# Shaping a minibinder for human TIP41-like protein

The surface this binder covers on human TIP41-like protein is mostly loops, edged by a short helix and strands, and it mixes hydrophobic side chains with acidic ones. The binder is a helical miniprotein of 80 residues. All structures and binding outcomes here come from computation, not measurement.

Target: MMIHGFQSSHRDFCFGPWKLTASKTHIMKSADVEKLADELHMPSLPEMMFGDNVLRIQHGSGFGIEFNATDALRCVNNYQGMLKVACAEEWQESRTEGEHSKEVIKPYDWTYTTDYKGTLLGESLKLKVVPTTDHIDTEKLKAREQIKFFEEVLLFEDELHDHGVSSLSVKIRVMPSSFFLLLRFFLRIDGVLIRMNDTRLYHEADKTYMLREYTSRESKISSLMHVPPSLFTEPNEISQYLPIKEAVCEKLIFPERIDPNPADSQKSTQVE

Starting binder: GEVRERDLAPMTLAEQRAAYERLVELAETDITRAIRQLSALARVLRRRLKKKPSEEAENLRLATLYAVYDLYQERRRRAR

Modelled complex:
């Protein structure tokens, strides 16, 4: 069965020893969504679940990092971080003593927040995550370089019953000697809050690590009344108005081989 | 004006398919309204599928969600 208006795709790109894969396929059928929700012990999942979509960055040795919807949902903190919101006043005022007026105010279908930063790949060899004070050099990202490969993969999205949006997407661009990835979780609950959790990943071909920067930005919409409302639907434009609530800078260090080849026997440098 | 979940829910599946077609056409003149109303249709179809699973209803739900996805991408292109 072909889904009209969107076709599945699978694209690979090689960047030195790295294979970059973007797989886009069908939205999960409703029965599969319910099964996954039960497995995760969640009241609901986003309406548009791309459970088999993935963006993967894998070294020929097997280690790497990938981005998928299911693992992002596993990072939701057991409902304790779930935002419970009242219905909008307009919706509450429209209810009567009839069947609608008896409904308890419930969370929107999906107001969970995820701080997912990717899934580390590999069996015995994995990227080593260490704290750093290094930052991704934004001036390098502003340079007008040739784009060798670009993909954007939607992992999930929900419209919150017309009261906002909750979405998770990941995009990657590859330049001649580097690649940059943005994983973005964006939550807008109209009249309540805007939250944006970004993971940026940057690799230069001459390095034996990747830089990973995570930021969580958030503001109550009541604190943004001076901002043009048209910007609330534009993540790139609204981000400058959202205070940073959390920032984590890390290096993802490539595994080293401990002198496994006598023909190349120089002492291996241990990385802490 | 705007078609809401309460307008769509009592429709038969055939009427919901006809609504889908009209909302896709609406996107040519009012993309934001089309997105909003197609999203409402998708939610109605999910509830129908919980009560009575059917391949026809599931295919319409998926088509509706893919239309929303395509229209999001189109709206982004126009904003550039």
């Amino acid at each position: 069965m072909m889904i009209h208006g969107f076709q599945s795709s699978h694209r690979d790109f090689c960047f030195g020893p790295w294979k970059l894969t973007a797989s886009k396929t069908h939205i999960m059928k409703s029965a599969d969504v319910e099964k996954l929700a039960d497995e995760l012990h969640m009241p609901s999942l986003p309406e548009m679940m791309f459970g088999d979509n993935v963006l993967r960055i894998q070294h020929g040795s097997g280690f790497g990092i990938e981005f998928n919807a299911t693992d992002a949902l596993r990072c939701v903190n057991n409902y304790q971080g779930m935002l419970k919101v009242a219905c909008a006043e307009e919706w509450q005022e429209s209810r009567t003593e009839g069947e609608h007026s008896k409904e308890v105010i419930k969370p929107y279908d999906w107001t969970y927040t995820t701080d997912y930063k990717g899934t580390l790949l590999g069996e015995s060899l994995k990227l080593k995550v260490v704290p750093t004070t290094d930052h991704i050099d934004t001036e390098k990202l502003k340079a007008r370089e040739q784009i060798k490969f670009f993909e954007e993969v939607l992992l999930f999205e929900d419209e919150l019953h017309d009261h906002g949006v909750s979405s998770l997407s990941v995009k990657i661009r590859v330049m001649p000697s580097s690649f940059f990835l943005l994983l973005r979780f964006f939550l807008r609950i109209d009249g309540v809050l805007i939250r944006m959790n970004d993971t940026r990943l940057y690799h230069e071909a001459d390095k034996t690590y990747m830089l990973r920067e995570y930021t969580s930005r958030e503001s109550k919409i009541s604190s943004l009344m001076h901002v043009p409302p048209s910007l609330f639907t534009e993540p790139n434009e609204i981000s400058q108005y959202l205070p940073i609530k959390e920032a984590v800078c890390e290096k993802l260090i490539f595994p080293e081989r401990i002198d496994p080849n006598p023909a190349d026997s120089q002492k291996s440098t241990q990385v802490e | 004006g705007e078609v809401r979940e309460r307008d769509l829910a009592p429709m038969t599946l055939a009427e919901q398919r006809a609504a889908y077609e009209r909302l896709v056409e609406l996107a040519e003149t009012d993309i934001t309204r089309a997105i909003r109303q197609l999203s409402a249709l998708a939610r109605v179809l999910r509830r129908r599928l919980k009560k009575k699973p059917s391949e026809e209803a599931e295919n319409l739900r998926l088509a509706t969600l893919y239309a929303v996805y395509d229209l999001y991408q189109e709206r982004r292109r126009r904003a550039r």

Each round mutates the baseline, the best design so far. Mutations and bare position numbers refer to the binder, while three-letter residues are the target's unless marked otherwise.

## Round 1

What do R46Y, L65V and Y66M do? On helix 3, position 46 forms a salt bridge with Glu47. On helix 4, 65 and 66 touch Ile27, with 66 also meeting Phe6 and hydrogen-bonding to Ile27's backbone.

Prediction: The score is about level, so the baseline stays. The tyrosine meets Ser30 and Val33, the valine adds Met48, and the methionine touches Phe6 and Phe50. New packing may offset the lost polar bonds.

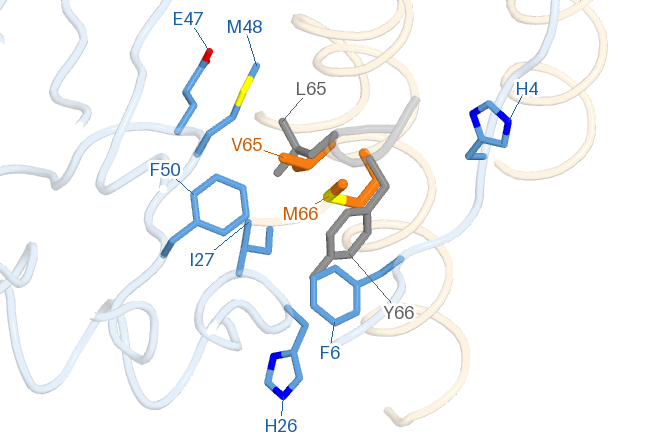
Y66M and L65V near Phe6, Ile27 and Met48, with old side chains gray, new ones orange and target residues blue. Throughout, dashed lines are the polar contacts of just the one model drawn; the text follows the consensus of the predictions, so the two can differ.

## Round 2

How about L65T and Y66F, at the same positions beside Ile27?

Prediction: Predicted affinity decreases sharply. Both residues touch Ile27 and Met48, but the backbone hydrogen bond disappears. Polar threonine may suit this greasy patch poorly.

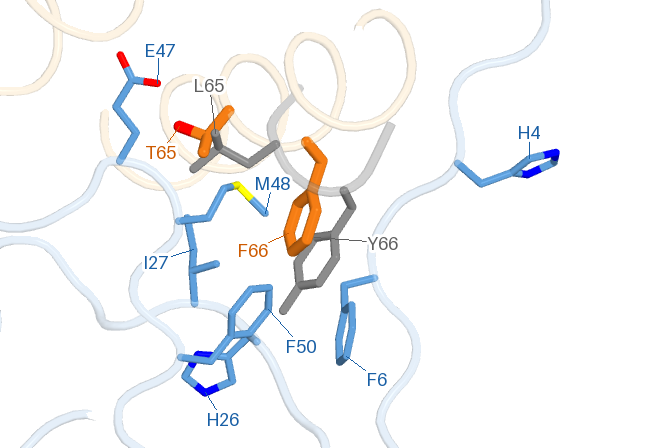
Y66F and L65T near Phe6, Ile27 and Met48.

## Round 3

What follows from E28K and D70G? Position 28, on helix 2, has no lasting target contact, and 70, on helix 4, grazes Gly5.

Prediction: The calculation favors the pair, which becomes the baseline. The binder shifts, but neither new residue holds a contact. Making the binder less negative might suit this acidic surface.

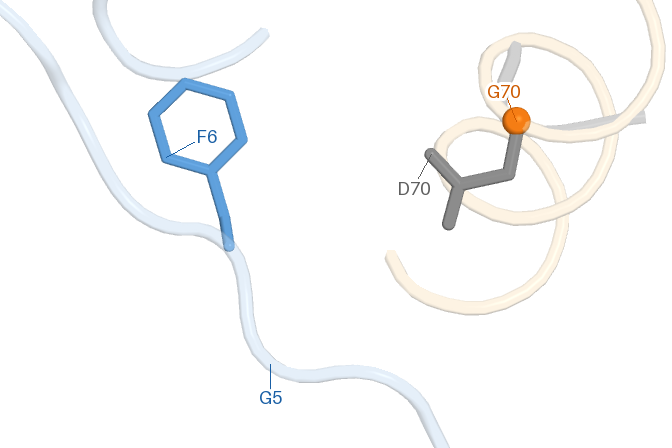
D70G beside Gly5 and Phe6.

## Round 4

What if R6Q, on helix 1 and off the interface, accompanies Y66F, at the tyrosine touching Phe6 and Ile27?

Prediction: This variant is far inferior by the score. The phenylalanine leaves Ile27 for Gly5 and Phe6, the binder moves, and its Arg61 loses Glu47. Both Y66F variants fare badly, though round 1's methionine suggests the hydroxyl is not the whole story.

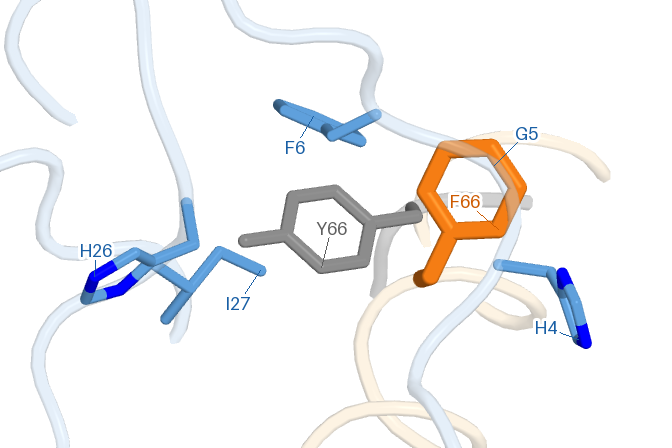
Y66F near Gly5, Phe6 and Ile27.

## Round 5

How do S39W, K50R and G70D fare? On helix 3, 39 touches Glu159 and 50 pairs with Glu34, while glycine 70 makes no steady contact.

Prediction: The trio is predicted to boost binding and is carried forward. Tryptophan spreads across Glu47, Met48 and Glu157 through Glu159, arginine keeps the Glu34 bridge, and the restored aspartate brushes His4. The broad indole ring is a plausible contributor, though it is not tested alone.

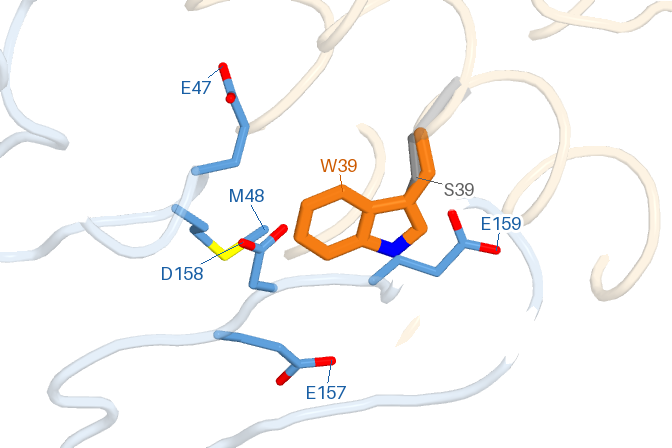
S39W among Glu47, Met48 and Glu157 through Glu159.

## Round 6

What comes of W39R, E58R and R76S? Besides that tryptophan, they replace helix 4 residues that bond to Ser30's backbone (58) and pair with Glu152 (76).

Prediction: The calculation strongly disfavors them. In a shifted pose, 39 forms salt bridges with Glu157 and Glu159 but leaves Met48, 58 loses contact, and 76 hydrogen-bonds to Glu152. The new charge pairs apparently cannot cover the losses.

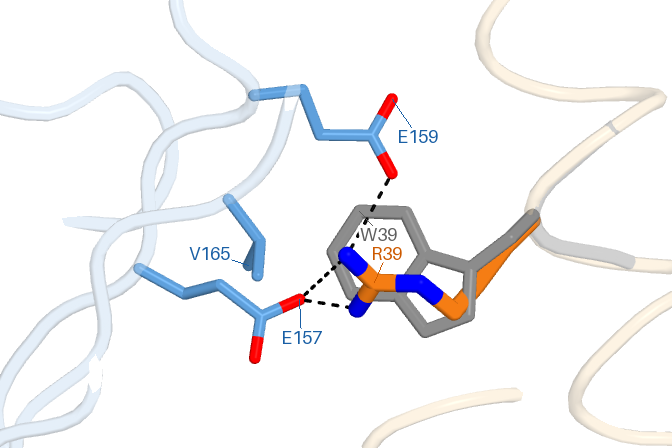
W39R near Glu157 and Glu159, with the old binder laid onto the new pose.

## Round 7

What about L49G and E74D? The helix 3 leucine rests on Ser30, while 74, on helix 4, has no steady partner.

Prediction: Predicted affinity hardly changes, and the baseline stands. Neither new residue engages the target, but the binder shifts and its Glu58 and Arg61 gain hydrogen bonds to Ser30, perhaps compensating.

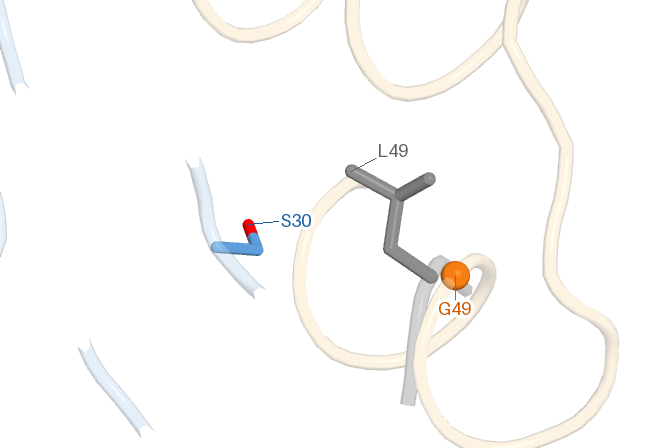
L49G beside Ser30.

## Round 8

Where do E58F, Y66R and R76M lead? The old residues contact Lys29 and Ser30, Phe6 and Ile27, and Glu152, respectively.

Prediction: The design is far inferior by the score, and its placement is too uncertain to read contacts. Putting a charge into the hydrophobic patch at 66 is one possible cause.

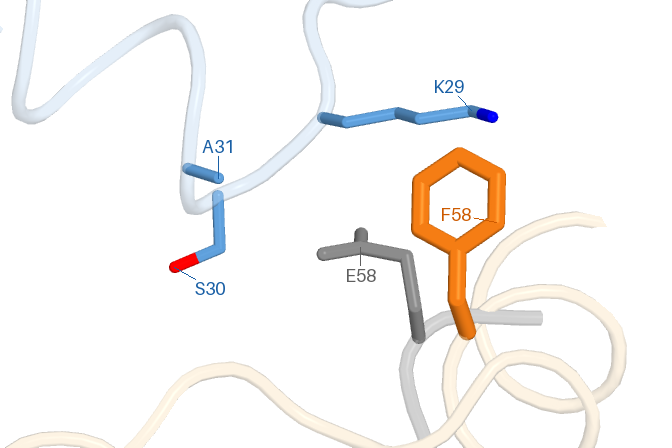
E58F near Lys29 and Ser30, with the variant laid onto the earlier design's pose.

## Round 9

What is the effect of R46Q, R50D and L65Y? Both arginines pair with Glu34, 46 also with Glu47, and the leucine touches Ile27, Glu47 and Met48.

Prediction: They are predicted to diminish binding greatly, and no reliable pose emerges. Aspartate may repel Glu34, and tyrosine may crowd the leucine's space.

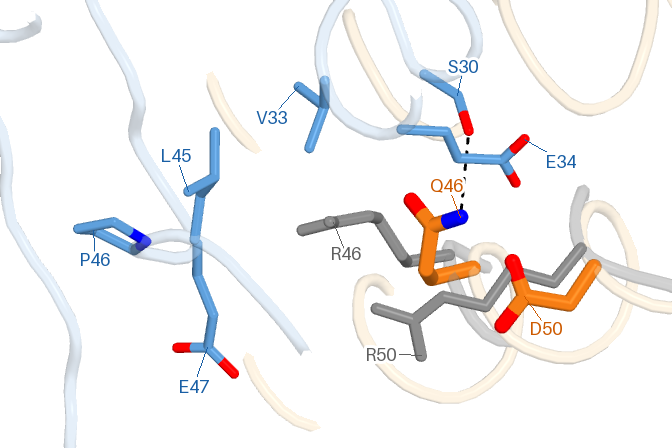
R46Q and R50D near Glu34 and Glu47.

## Round 10

What happens with R4N, R43A and Y72L? Loop position 4 grazes Asp162. On helix 3, 43 engages Asp158, Glu159 and His161, and on helix 4, 72 hydrogen-bonds to Glu157.

Prediction: Predicted affinity increases, making this the baseline. The asparagine has no steady partner, and the alanine and leucine only skim the target. The binder's Arg46 gains a hydrogen bond to Leu45's backbone, but the contacts do not clearly explain the improvement.

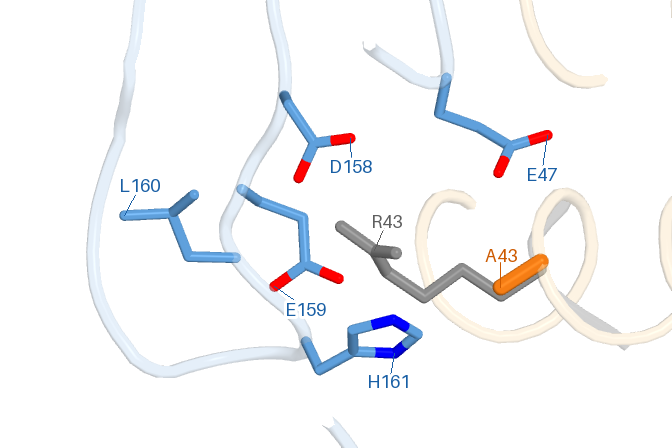
R43A near Glu47, Asp158 and His161.

## Round 11

How does helix 4 take L62W, Y69W and D70L? Position 62 touches Ile27, 69 nestles against Phe6, Met48, Phe50 and Leu154, and 70 skims Ile3 through Phe6.

Prediction: Predicted affinity decreases steeply as the binder moves. Position 62 adds His26 and Lys29, and 70 loses contact. Position 69 bonds to Glu157 but keeps only Met48 of its hydrophobic partners, suggesting that tryptophan fits poorly there.

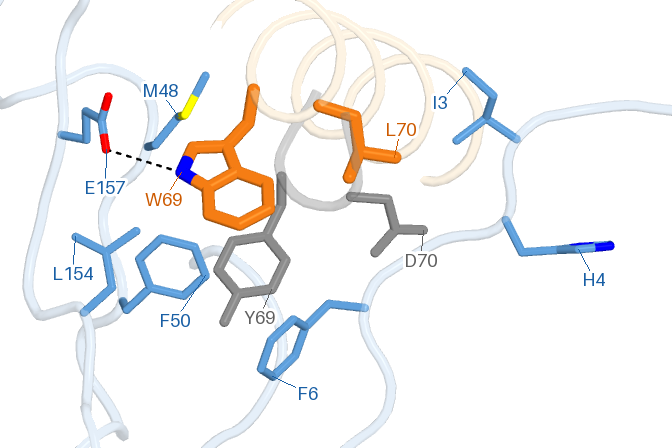
Y69W and D70L near Phe6, Met48, Phe50 and Leu154.

## Round 12

What do V24E, R46K and E58Y bring? Position 24, on helix 2, touches Met2; 46 binds Glu34, Leu45 and Glu47; and 58 lies against Lys29 and Ser30.

Prediction: The calculation disfavors this set by a wide margin. The pose changes, 24 merely brushes His4, lysine keeps only Glu47, and tyrosine just grazes Ser30. Weakening several anchors at once probably adds up.

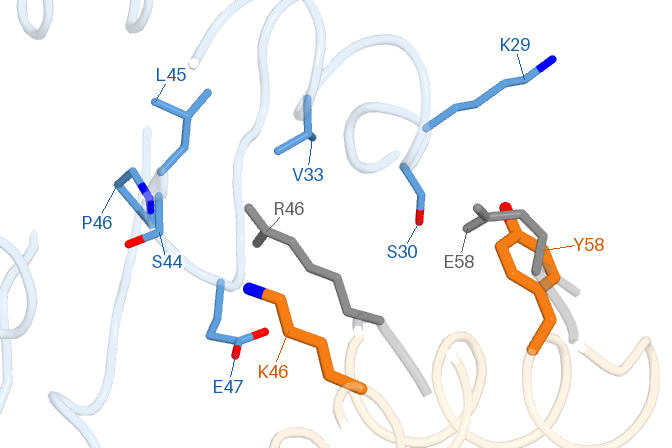
R46K and E58Y near Ser30 and Glu47.

## Round 13

How about E58I and D70W, replacing acids beside Lys29 and Ser30 and near the target's N-terminus, respectively?

Prediction: The score is essentially unchanged, so the baseline remains. Isoleucine keeps Lys29 and tryptophan brushes Ile3. The bond from 58 to Ser30 seems dispensable, as does the bridge from 46 to Glu34, also lost here.

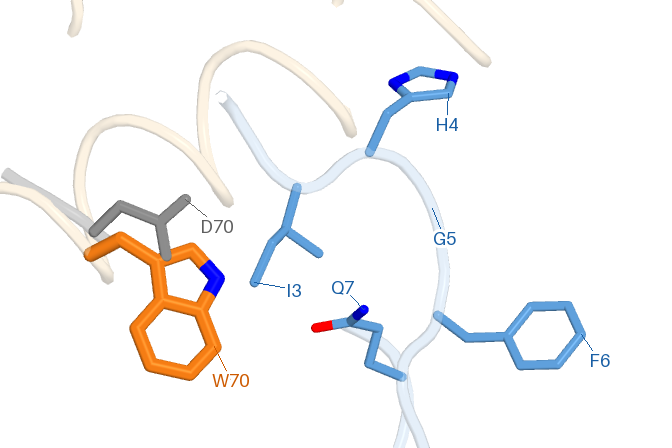
D70W beside Ile3 through Gln7.

## Round 14

What follows from E5Q, R46Q and D70E? Position 5, on helix 1, hydrogen-bonds to His161, 46 bridges Glu34 and Glu47, and 70 skims the N-terminal loop.

Prediction: These mutations are predicted to diminish binding. Position 5 only grazes His161, 70 changes little, and 46 hydrogen-bonds to Ser30 and Glu34. Glu47 loses its salt bridges to both 46 and 61, a plausible cost.

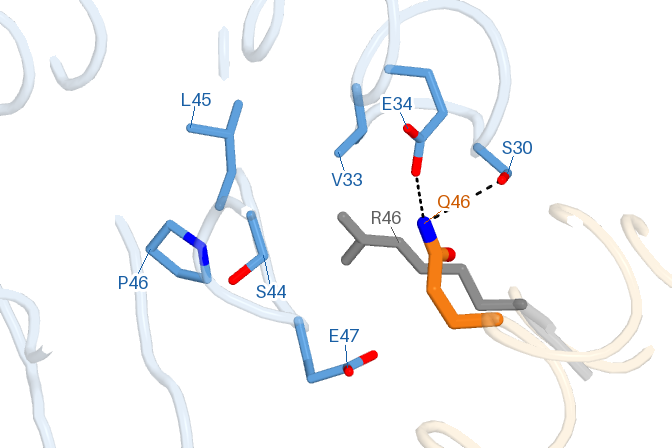
R46Q near Ser30, Glu34 and Glu47.

## Round 15

What do E5T and W39Y do, replacing the His161 partner and the ring that spans Met48 and its acidic neighbors?

Prediction: The result is inferior by the score. Threonine loses His161, while tyrosine bonds to Glu157 but no longer reaches Asp158. Either the lost bond or the smaller ring could be responsible.

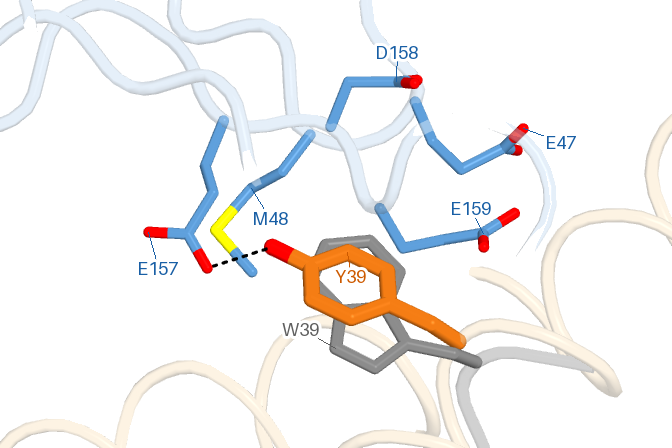
W39Y near Met48, Glu157 and Asp158.

## Round 16

How do W39H, R50K and L72F fare? Position 39 covers Glu47, Met48 and Glu157 through Glu159, 50 pairs with Glu34, and 72 grazes Glu157.

Prediction: A large decrease in predicted affinity follows. Lysine keeps Glu34 and phenylalanine meets Glu159 and Val165. Histidine sits by Glu159, His161 and Asp162, and leaving Glu47 and Met48 uncovered may be costly.

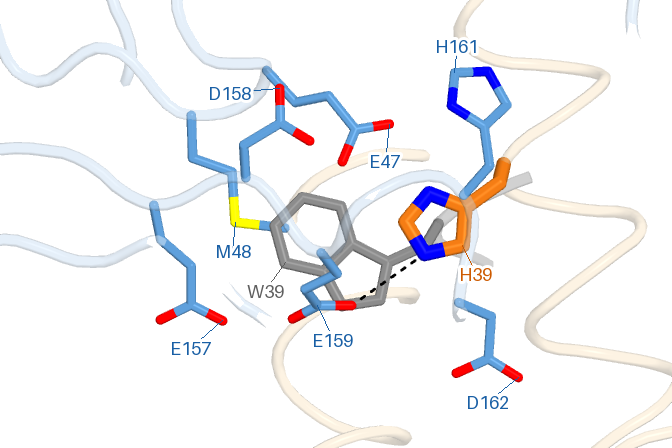
W39H near Met48, Glu159 and His161.

## Round 17

What comes of E5I, R46K and A67Q? Position 5 bonds to His161, 46 to Glu34, Leu45 and Glu47, and 67, on helix 4, has no steady contact.

Prediction: The calculation disfavors the variant. Isoleucine meets Glu90 instead, glutamine brushes His4, and lysine retains only Glu47. The missing His161 bond or lysine's more limited bonding may explain it.

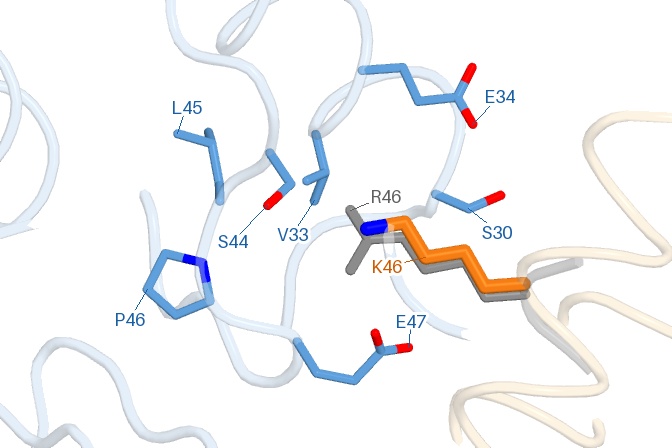
R46K near Leu45 and Glu47.

## What this target wants

The best design is round 10's, carrying R4N, E28K, S39W, R43A, K50R and Y72L. It is far superior to the start by the score, and its interface is modelled with confidence.

Final binder: GEVNERDLAPMTLAEQRAAYERLVELAKTDITRAIRQLWALAAVLRRRLRKKPSEEAENLRLATLYAVYDLLQERRRRAR

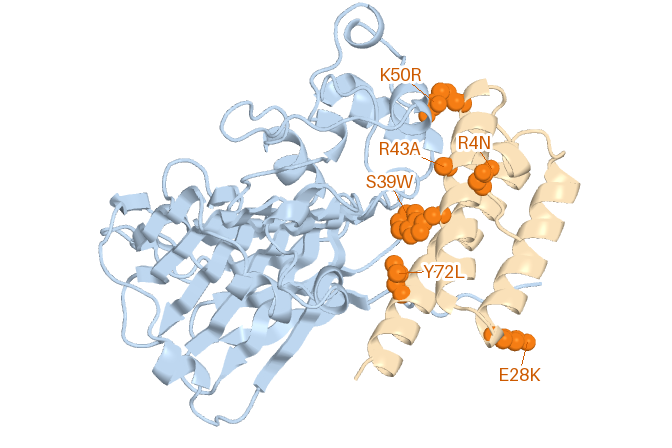
The final complex, with the target pale blue, the binder pale orange and side chains that differ from the start as orange spheres.

The predictions favor a hydrophobic face on helix 4, with leucines at 62 and 65, valine at 68 and tyrosines at 66 and 69 covering Phe6, Ile27, Met48, Phe50 and Leu154. On helix 3, they favor tryptophan at 39 over Met48 and the neighboring acids. Arginines at 46, 50 and 61 meet Glu34 and Glu47, and glutamate at 5 bonds to His161. Positions 49 and 70 look tolerant, and 43 and 72 need no polar bonds.

The calculation disfavors designs with phenylalanine or arginine at 66, tryptophan at 69, aromatics or arginine at 58, aspartate at 50, lysine or glutamine at 46, or any tested replacement for the binder's Trp39 or Glu5. Every round combines mutations, so each of these preferences is an inference.